An asparagine in a loop of the target, a bacterial FHA domain-containing protein, takes hydrogen bonds from a nanobody through both its side chain and its backbone. The structures and binding outcomes described here all come from computation, and none has been measured.

Target sequence: MTNKTLIDEPLKVGEVAAIPGEIDARLQIVAGPDTGKILYLEDPITVLGREDDCHMVLDDPRVSNRHAIVYFAGGEFRARDLNSTNGSLINGSALTECAISDGDDIRVGKTVVRLVVDFRED

Starting nanobody sequence: QVQLQESGGGLVQPGGSLRLSCAASGSIFGILLTGWYRQVPGKERELVATISDDGNTFFADSARGRFTISRGNAKNTVYLQMNNLKPEDTAVYYCWSLIQSGGISATWGQGTQVTVSS

Predicted structure:
């Protein structure tokens, strides 16, 4: 697999949709100052950053006020860097915009955020 | 409701310049990111350039060095200055923005045609 890199994937933010009810998804901080913090994904667009009005507020001085988003569009989760000062990584490669899956790691500053996706049973 | 309106497209000869505008209207408390994308018939939209709330810019390889992106004095207008245009720059140019207007949402404009031809 090649890196999920600066390669120019089309932005799908205009196709944002609600996360299907059978999906239970969360962001979990696995490294950095906020290790252990969990945010369940309930909004179509989730903002990560240092600013107090972000959905996931990070206490990491290398993180921009509004650093990156995670969203659901076209049947998949996606991540996008918001032209942050220090950039973002996806599984160790540079992140601009790409699809993401269960277990993927997004690094912003010193903080590593893991997407966890579970399917509910009826 | 927030709307985006592109303008400034048109017909230009190779080597020429165009300045595209993207104006946001509606109840806007903040604009987190604005970008320009383009689409050639039969292809997917591709990123051209973006500008963040903090003024940080990003350019696709095809645009770097020839295009610049800036925000106007009114803050709700973004410009794409396209210089040294080539026939392969012919496309419909779309603006989009990630906007705070109560919640956070994203909106595309309707597009403006840029044609580079002799």
């Amino acid at each position: 697999m090649t890196n999920k890199t600066l390669i120019d994937e089309p932005l799908k933010v205009g196709e944002v949709a609600a996360i299907p009810g059978e999906i239970d998804a969360r962001l979990q901080i696995v490294a950095g100052p906020d290790t252990g913090k969990i945010l369940y994904l309930e909004d179509p667009i989730t903002v990560l950053g240092r600013e107090d009005d972000c959905h996931m507020v990070l206490d990491d001085p290398r993180v921009s006020n509004r650093h990156a988003i995670v969203y659901f569009a076209g049947g998949e989760f996606r991540a996008r860097d918001l032209n942050s000062t220090n950039g973002s990584l996806i599984n160790g490669s540079a992140l601009t915009e790409c699809a993401i899956s269960d277990g993927d790691d997004i690094r912003v500053g010193k903080t590593v955020v893991r997407l966890v996706v579970d399917f509910r049973e009826d | 409701q927030v709307q985006l309106q592109e303008s400034g497209g048109g017909l230009v000869q190779p080597g020429g310049s165009l300045r595209l505008s993207c104006a946001a209207s509606g109840s806007i408390f903040g604009i987190l990111l604005t970008g320009w994308y383009r689409q050639v018939p039969g292809k997917e939209r591709e990123l051209v350039a973006t500008i963040s709330d903090d003024g940080n810019t990003f350019f696709a390889d095809s645009a770097r060095g020839r295009f610049t992106i800036s925000r106007g004095n009114a803050k709700n207008t973004v410009y794409l200055q396209m210089n040294n245009l080539k026939p392969e720059d012919t496309a419909v140019y779309y603006c989009w923005s990630l906007i705070q207007s109560g919640g956070i949402s994203a909106t595309w404009g309707q597009g403006t045609q840029v044609t580079v031809s002799s």

Residues are numbered sequentially along each chain, without an antibody numbering scheme. That asparagine, target Asn83, is met by Thr50, Ser52 and Asn56 of the binder's CDR2. In CDR1, Leu32 and Leu33 rest on target Arg66 and the Arg80–Asn83 stretch, respectively. CDR3 covers hydrophobic strand residues, and framework side chains reach target Pro10, Leu11 and Arg80. Each design is compared with the parent sequence, meaning the best one so far.

Were the binder to take on glycine in place of Asn56 and tyrosine in place of Leu98, the predicted result would be a large loss of binding. No reliable pose emerges. Glycine removes a side chain that engages target Asn83, and tyrosine may crowd the space leucine fills against target Ile45, Ile69 and Leu82. Either could be responsible.

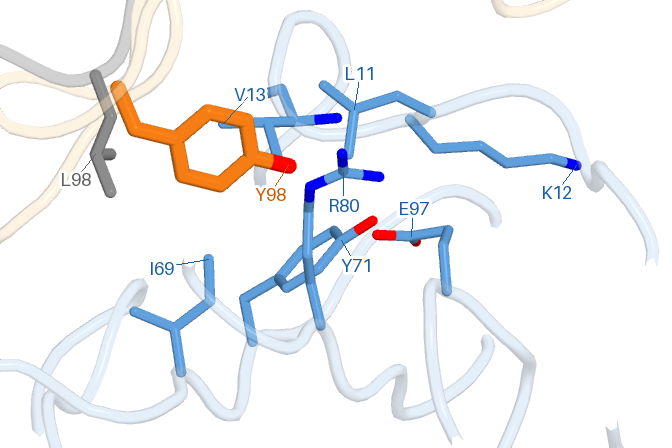
Tyrosine in place of Leu98, overlaid on the parent's pose near target Leu11, Ile69, Tyr71 and Arg80, with the old side chain gray, the new one orange and target residues blue. Each close-up shows one of several predicted models, with close polar atoms joined by dashes; a bond that most other predictions lack is treated as absent in the text.

Against the parent sequence, the design with methionine in place of Leu98 loses heavily on predicted affinity. It cannot be placed with confidence. Methionine is also hydrophobic, so the patch at target Ile45, Ile69 and Leu82 may prefer a compact, branched shape.

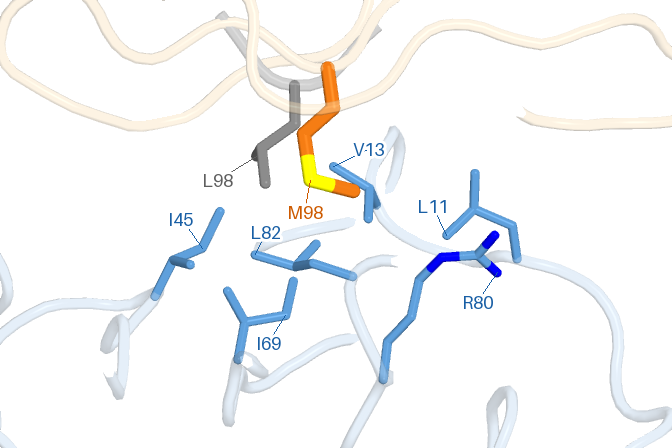
Methionine in place of Leu98, with target Ile45, Ile69 and Leu82.

Carrying asparagine in place of Ile104 in CDR3, the binder is predicted to be severely impaired. Isoleucine lies against target Ile45, whereas the mutant has no dependable binding mode. A polar amide is probably poor cover for this nonpolar surface.

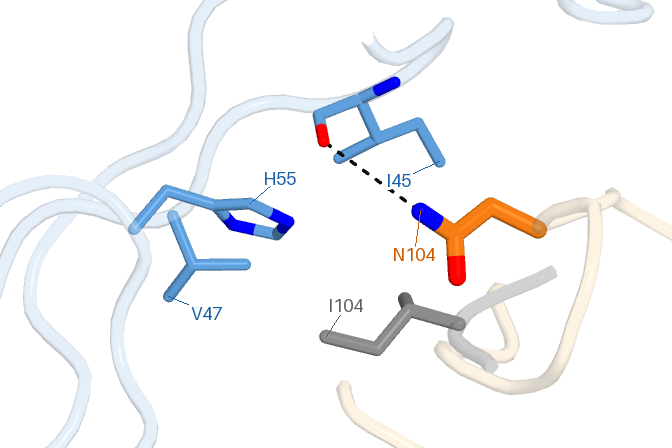
Asparagine in place of Ile104, with target Ile45, Val47 and His55.

With valine in place of Leu32, the expected result is a large loss of binding. Leucine leans on target Arg66, and the shorter valine may fall short of it, although the resulting pose is too uncertain to tell.

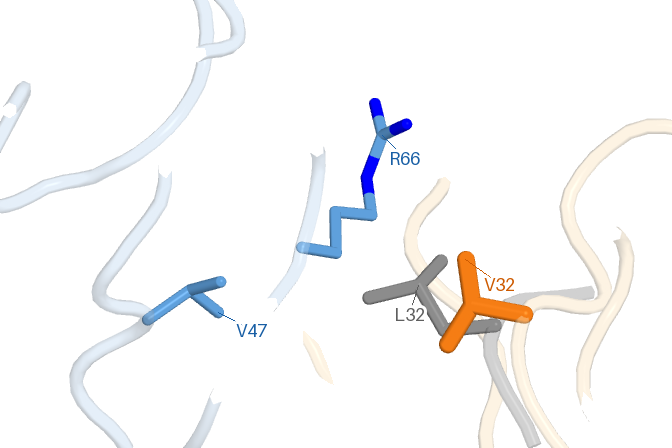
Valine in place of Leu32, with target Val47 and Arg66.

Against the parent sequence, the design with serine in place of Leu33 loses on predicted affinity. Its position on the target is unresolved. A small polar side chain presumably cannot replace leucine's packing across target Arg80, Leu82 and Asn83.

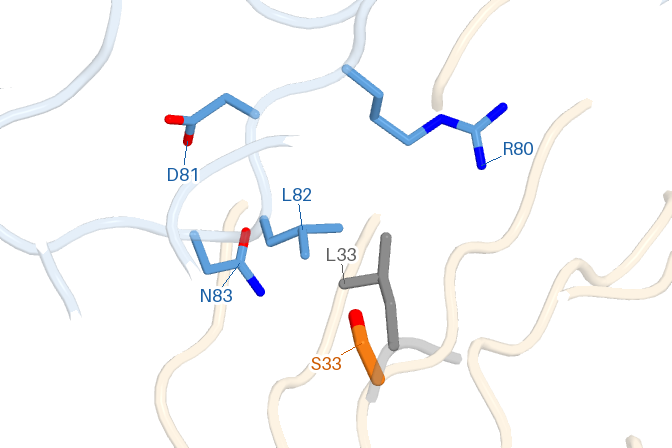
Serine in place of Leu33, with target Arg80, Leu82 and Asn83.

Carrying arginine in place of Gly30 in CDR1 and leucine in place of Phe58 in CDR2, the binder is improved in predicted binding. Glycine has no persistent contact, whereas arginine forms a salt bridge with target Asp53 and lies against target Arg66 despite their like charges. Phenylalanine rests on target Thr96, while leucine only grazes it and Asn83. Neither mutation is tested alone, so the credit cannot be divided, and both enter the parent sequence.

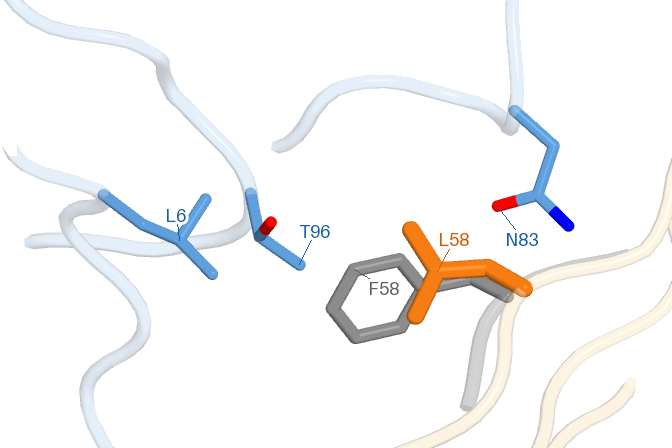
Leucine in place of Phe58, with target Asn83 and Thr96.

Were the binder to take on serine in place of Gln100 in CDR3, predicted binding would be essentially unchanged. Glutamine's faint contact with target Asp53 disappears, as does the salt bridge from binder Arg30, which suggests that this bridge is not essential. Gln100 stays.

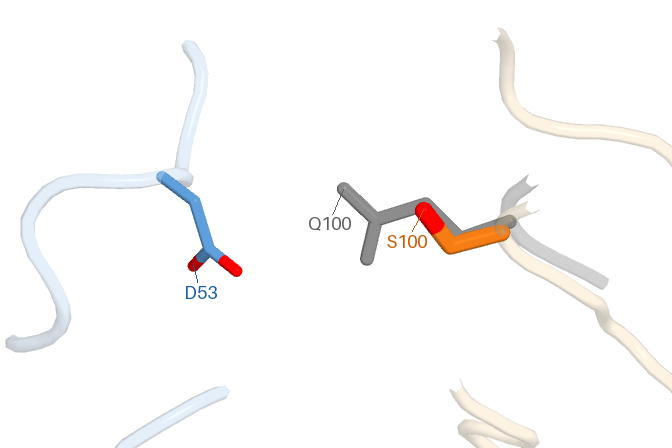
Serine in place of Gln100, with target Asp53.

Against the parent sequence, the design with methionine in place of Ala106 in CDR3 wins on predicted affinity. Alanine just brushes target Ile45, but methionine extends across Val16, Ile45 and Tyr71. Burying this hydrophobic surface apparently outweighs a lost contact between binder Ile104 and target Val47. Met106 is carried forward.

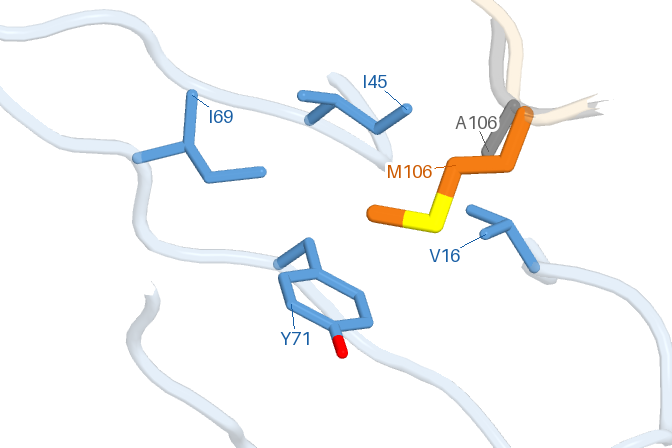
Methionine in place of Ala106, with target Val16, Ile45, Ile69 and Tyr71.

Carrying isoleucine in place of Met106, the binder is impaired in predicted binding. Both side chains meet target Val16, Ile45 and Tyr71, so the contacts leave the difference unexplained. The longer, more flexible methionine may simply fit better, and it is retained.

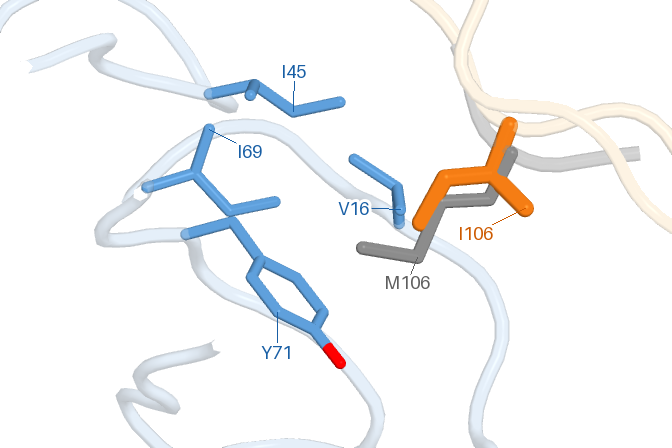
Isoleucine in place of Met106, with target Val16, Ile45 and Tyr71.

With leucine in place of Ile104, the expected result is no appreciable change in binding. Leucine covers target Ile45 as isoleucine does, suggesting that hydrophobic character matters more here than the branch point. The parent sequence keeps Ile104.

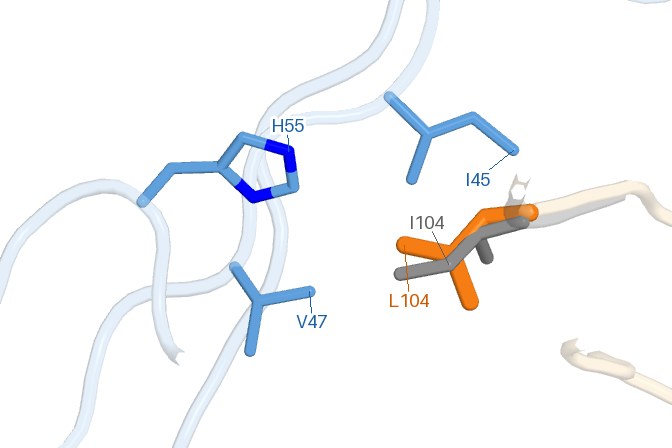
Leucine in place of Ile104, with target Ile45, Val47 and His55.

Against the parent sequence, the design with valine in place of Leu98 and aspartate in place of Ser105 roughly ties on predicted affinity. Valine gives up target Leu82 and scarcely reaches Ile69, while CDR3 position 105 only skims target Ile45 before and after. New packing of binder Leu32 on target Leu82, and of binder Ile104 on target Val47, may compensate. Neither mutation is kept.

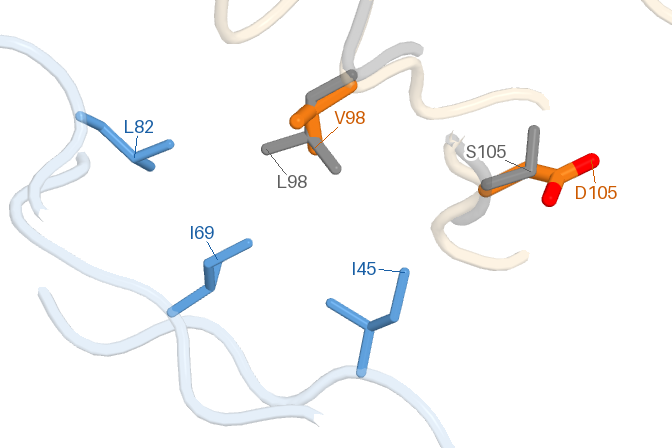
Valine in place of Leu98 and aspartate in place of Ser105, with target Ile45, Ile69 and Leu82.

Carrying tryptophan in place of Leu33, the binder is predicted to be greatly impaired. No convincing complex forms. The indole is probably too bulky for the space beside target Arg80, Leu82 and Asn83. Together with the serine result, this points to a need for a medium-sized nonpolar residue.

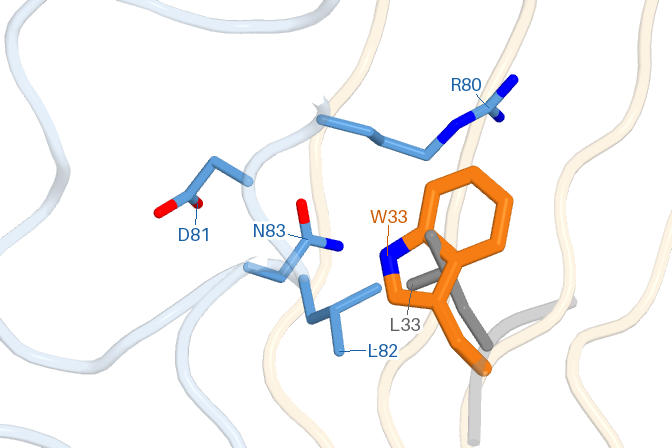
Tryptophan in place of Leu33, with target Arg80, Leu82 and Asn83.

Were the binder to take on proline in place of Leu58, the predicted result would be a large loss of binding. Leucine's contacts with target Asn83 and Thr96 are marginal, so their loss hardly explains why the pose becomes uncertain. Proline, with its constrained backbone and no amide hydrogen, may distort the strand supporting CDR2.

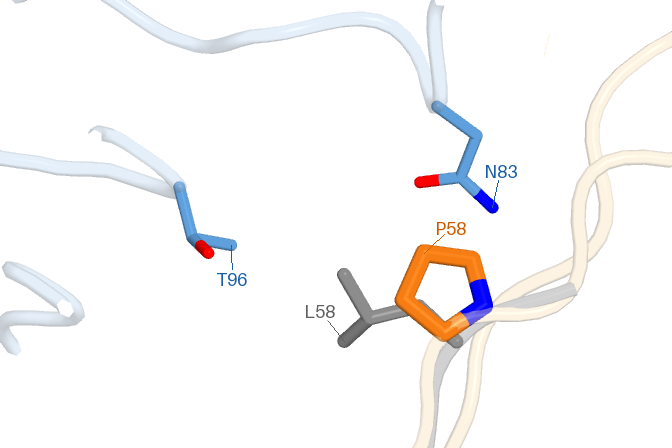
Proline in place of Leu58, overlaid on the parent's pose near target Asn83 and Thr96.

Against the parent sequence, the design with lysine in place of Ile104 loses by a wide margin on predicted affinity. It yields no trustworthy pose. Like asparagine before it, lysine brings a polar group to the position covering target Ile45, where burial is likely to be costly.

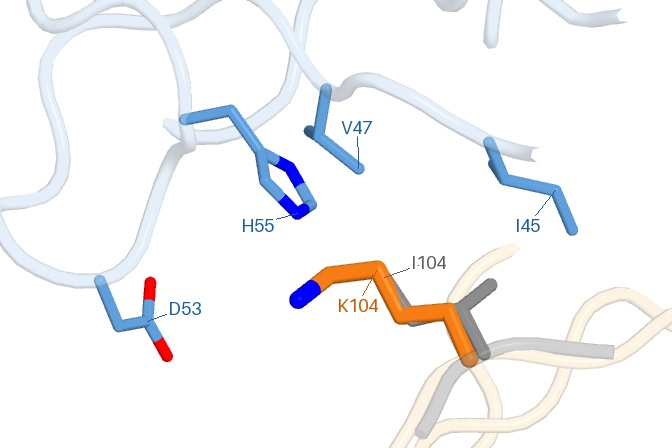
Lysine in place of Ile104, with target Ile45, Val47, Asp53 and His55.

Carrying tyrosine in place of Thr57 in CDR2, the binder is impaired in predicted binding. Both residues make only glancing contact with target Asn83, and the interface offers no clear explanation.

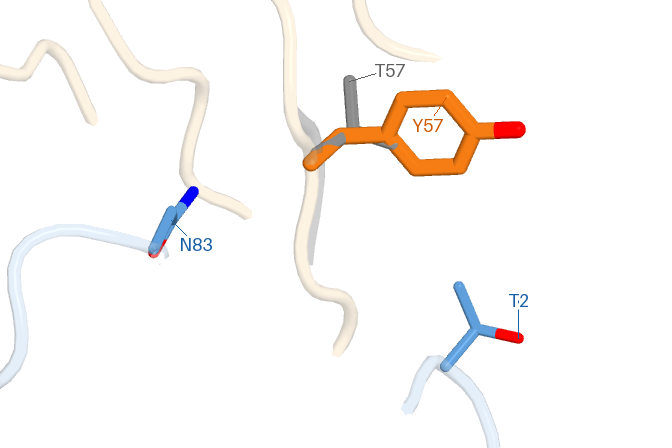
Tyrosine in place of Thr57, with target Thr2 and Asn83.

With threonine in place of Ser52, the expected result is a loss of binding. Threonine still lies against target Asn83, but binder Leu33 and Asn56 no longer pack on that residue. The added methyl group, branching close to the backbone, may disturb this snug arrangement.

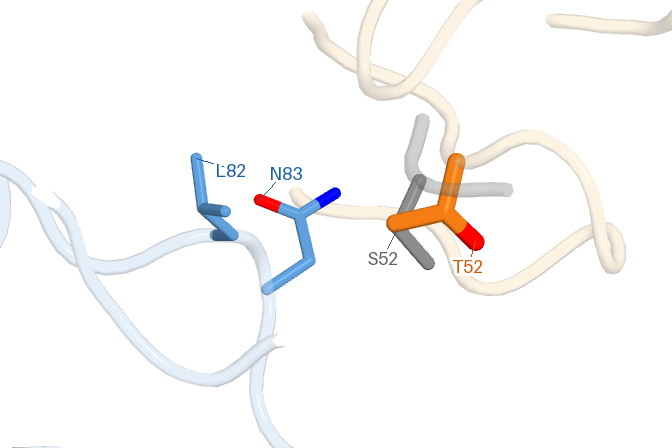
Threonine in place of Ser52, with target Leu82 and Asn83.

Against the parent sequence, the design with proline in place of Leu33 and phenylalanine in place of Asn56 loses heavily on predicted affinity. Its binding mode is undetermined. Proline may reshape CDR1 beside target Arg80 and Leu82, and phenylalanine lacks an amide side chain to hydrogen-bond with target Asn83, but their effects cannot be separated.

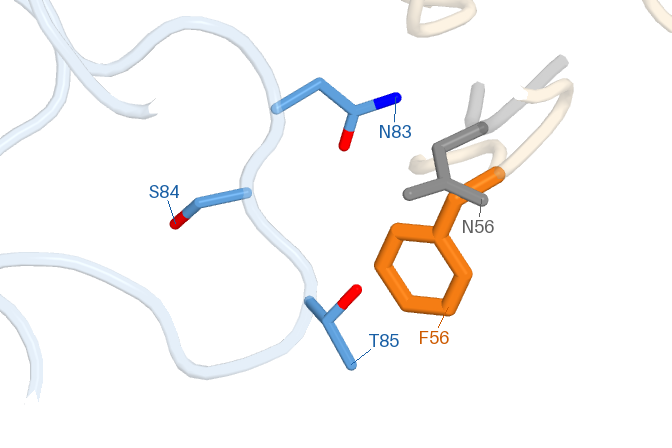
Phenylalanine in place of Asn56, with target Asn83, Ser84 and Thr85.

Carrying asparagine in place of Ser52, the binder is improved in predicted binding. Serine only packs against target Asn83, whereas asparagine keeps that contact and adds hydrogen bonds to the backbone of target Leu82 and Asn83. Its amide seems to reach the main chain without the close-in branching of threonine. The mutation is kept.

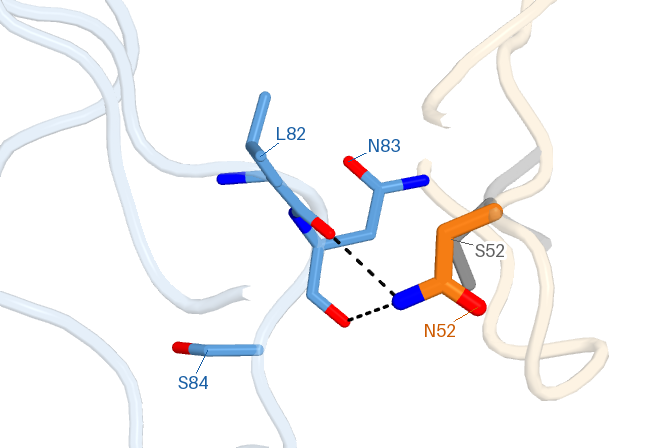
Asparagine in place of Ser52, with target Leu82, Asn83 and Ser84.

This design is the best overall, combining Arg30, Asn52, Leu58 and Met106. Its interface is modelled with confidence, and it is predicted to bind far better than the starting nanobody.

Final nanobody sequence: QVQLQESGGGLVQPGGSLRLSCAASGSIFRILLTGWYRQVPGKERELVATINDDGNTLFADSARGRFTISRGNAKNTVYLQMNNLKPEDTAVYYCWSLIQSGGISMTWGQGTQVTVSS

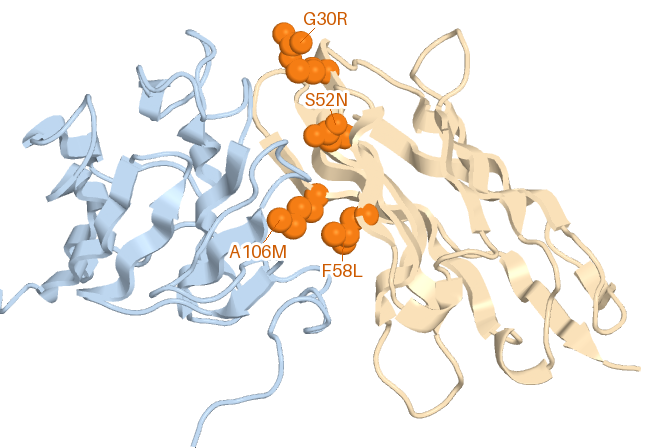
The final complex, with the target pale blue, the binder pale orange and side chains that differ from the start shown as orange spheres.

The predictions favor a binder that surrounds target Asn83 with small hydrogen-bonding side chains, here Thr50, Asn52 and Asn56, flanked by leucine at 33. On the hydrophobic strands they favor methionine at binder position 106, isoleucine or leucine at 104, and leucine at 98, where valine is tolerated alongside Asp105. Near target Arg66 they favor Leu32, and Arg30 is beneficial as a pair with Leu58, although its salt bridge appears dispensable. Binder Tyr37, Trp96 and Trp108 cover target Leu11, with the first two also meeting Arg80, but their importance is untested.

The predictions disfavor polar or charged residues at binder position 104, much smaller or larger residues at 33, valine at 32, threonine at 52, tyrosine at 57 and proline at 58. Removing the amide at 56 is suspect, though never tested alone. Hydrophobicity alone does not appear sufficient, since methionine is favored at 106 but strongly disfavored at 98, so each side chain must also suit the shape of its own patch.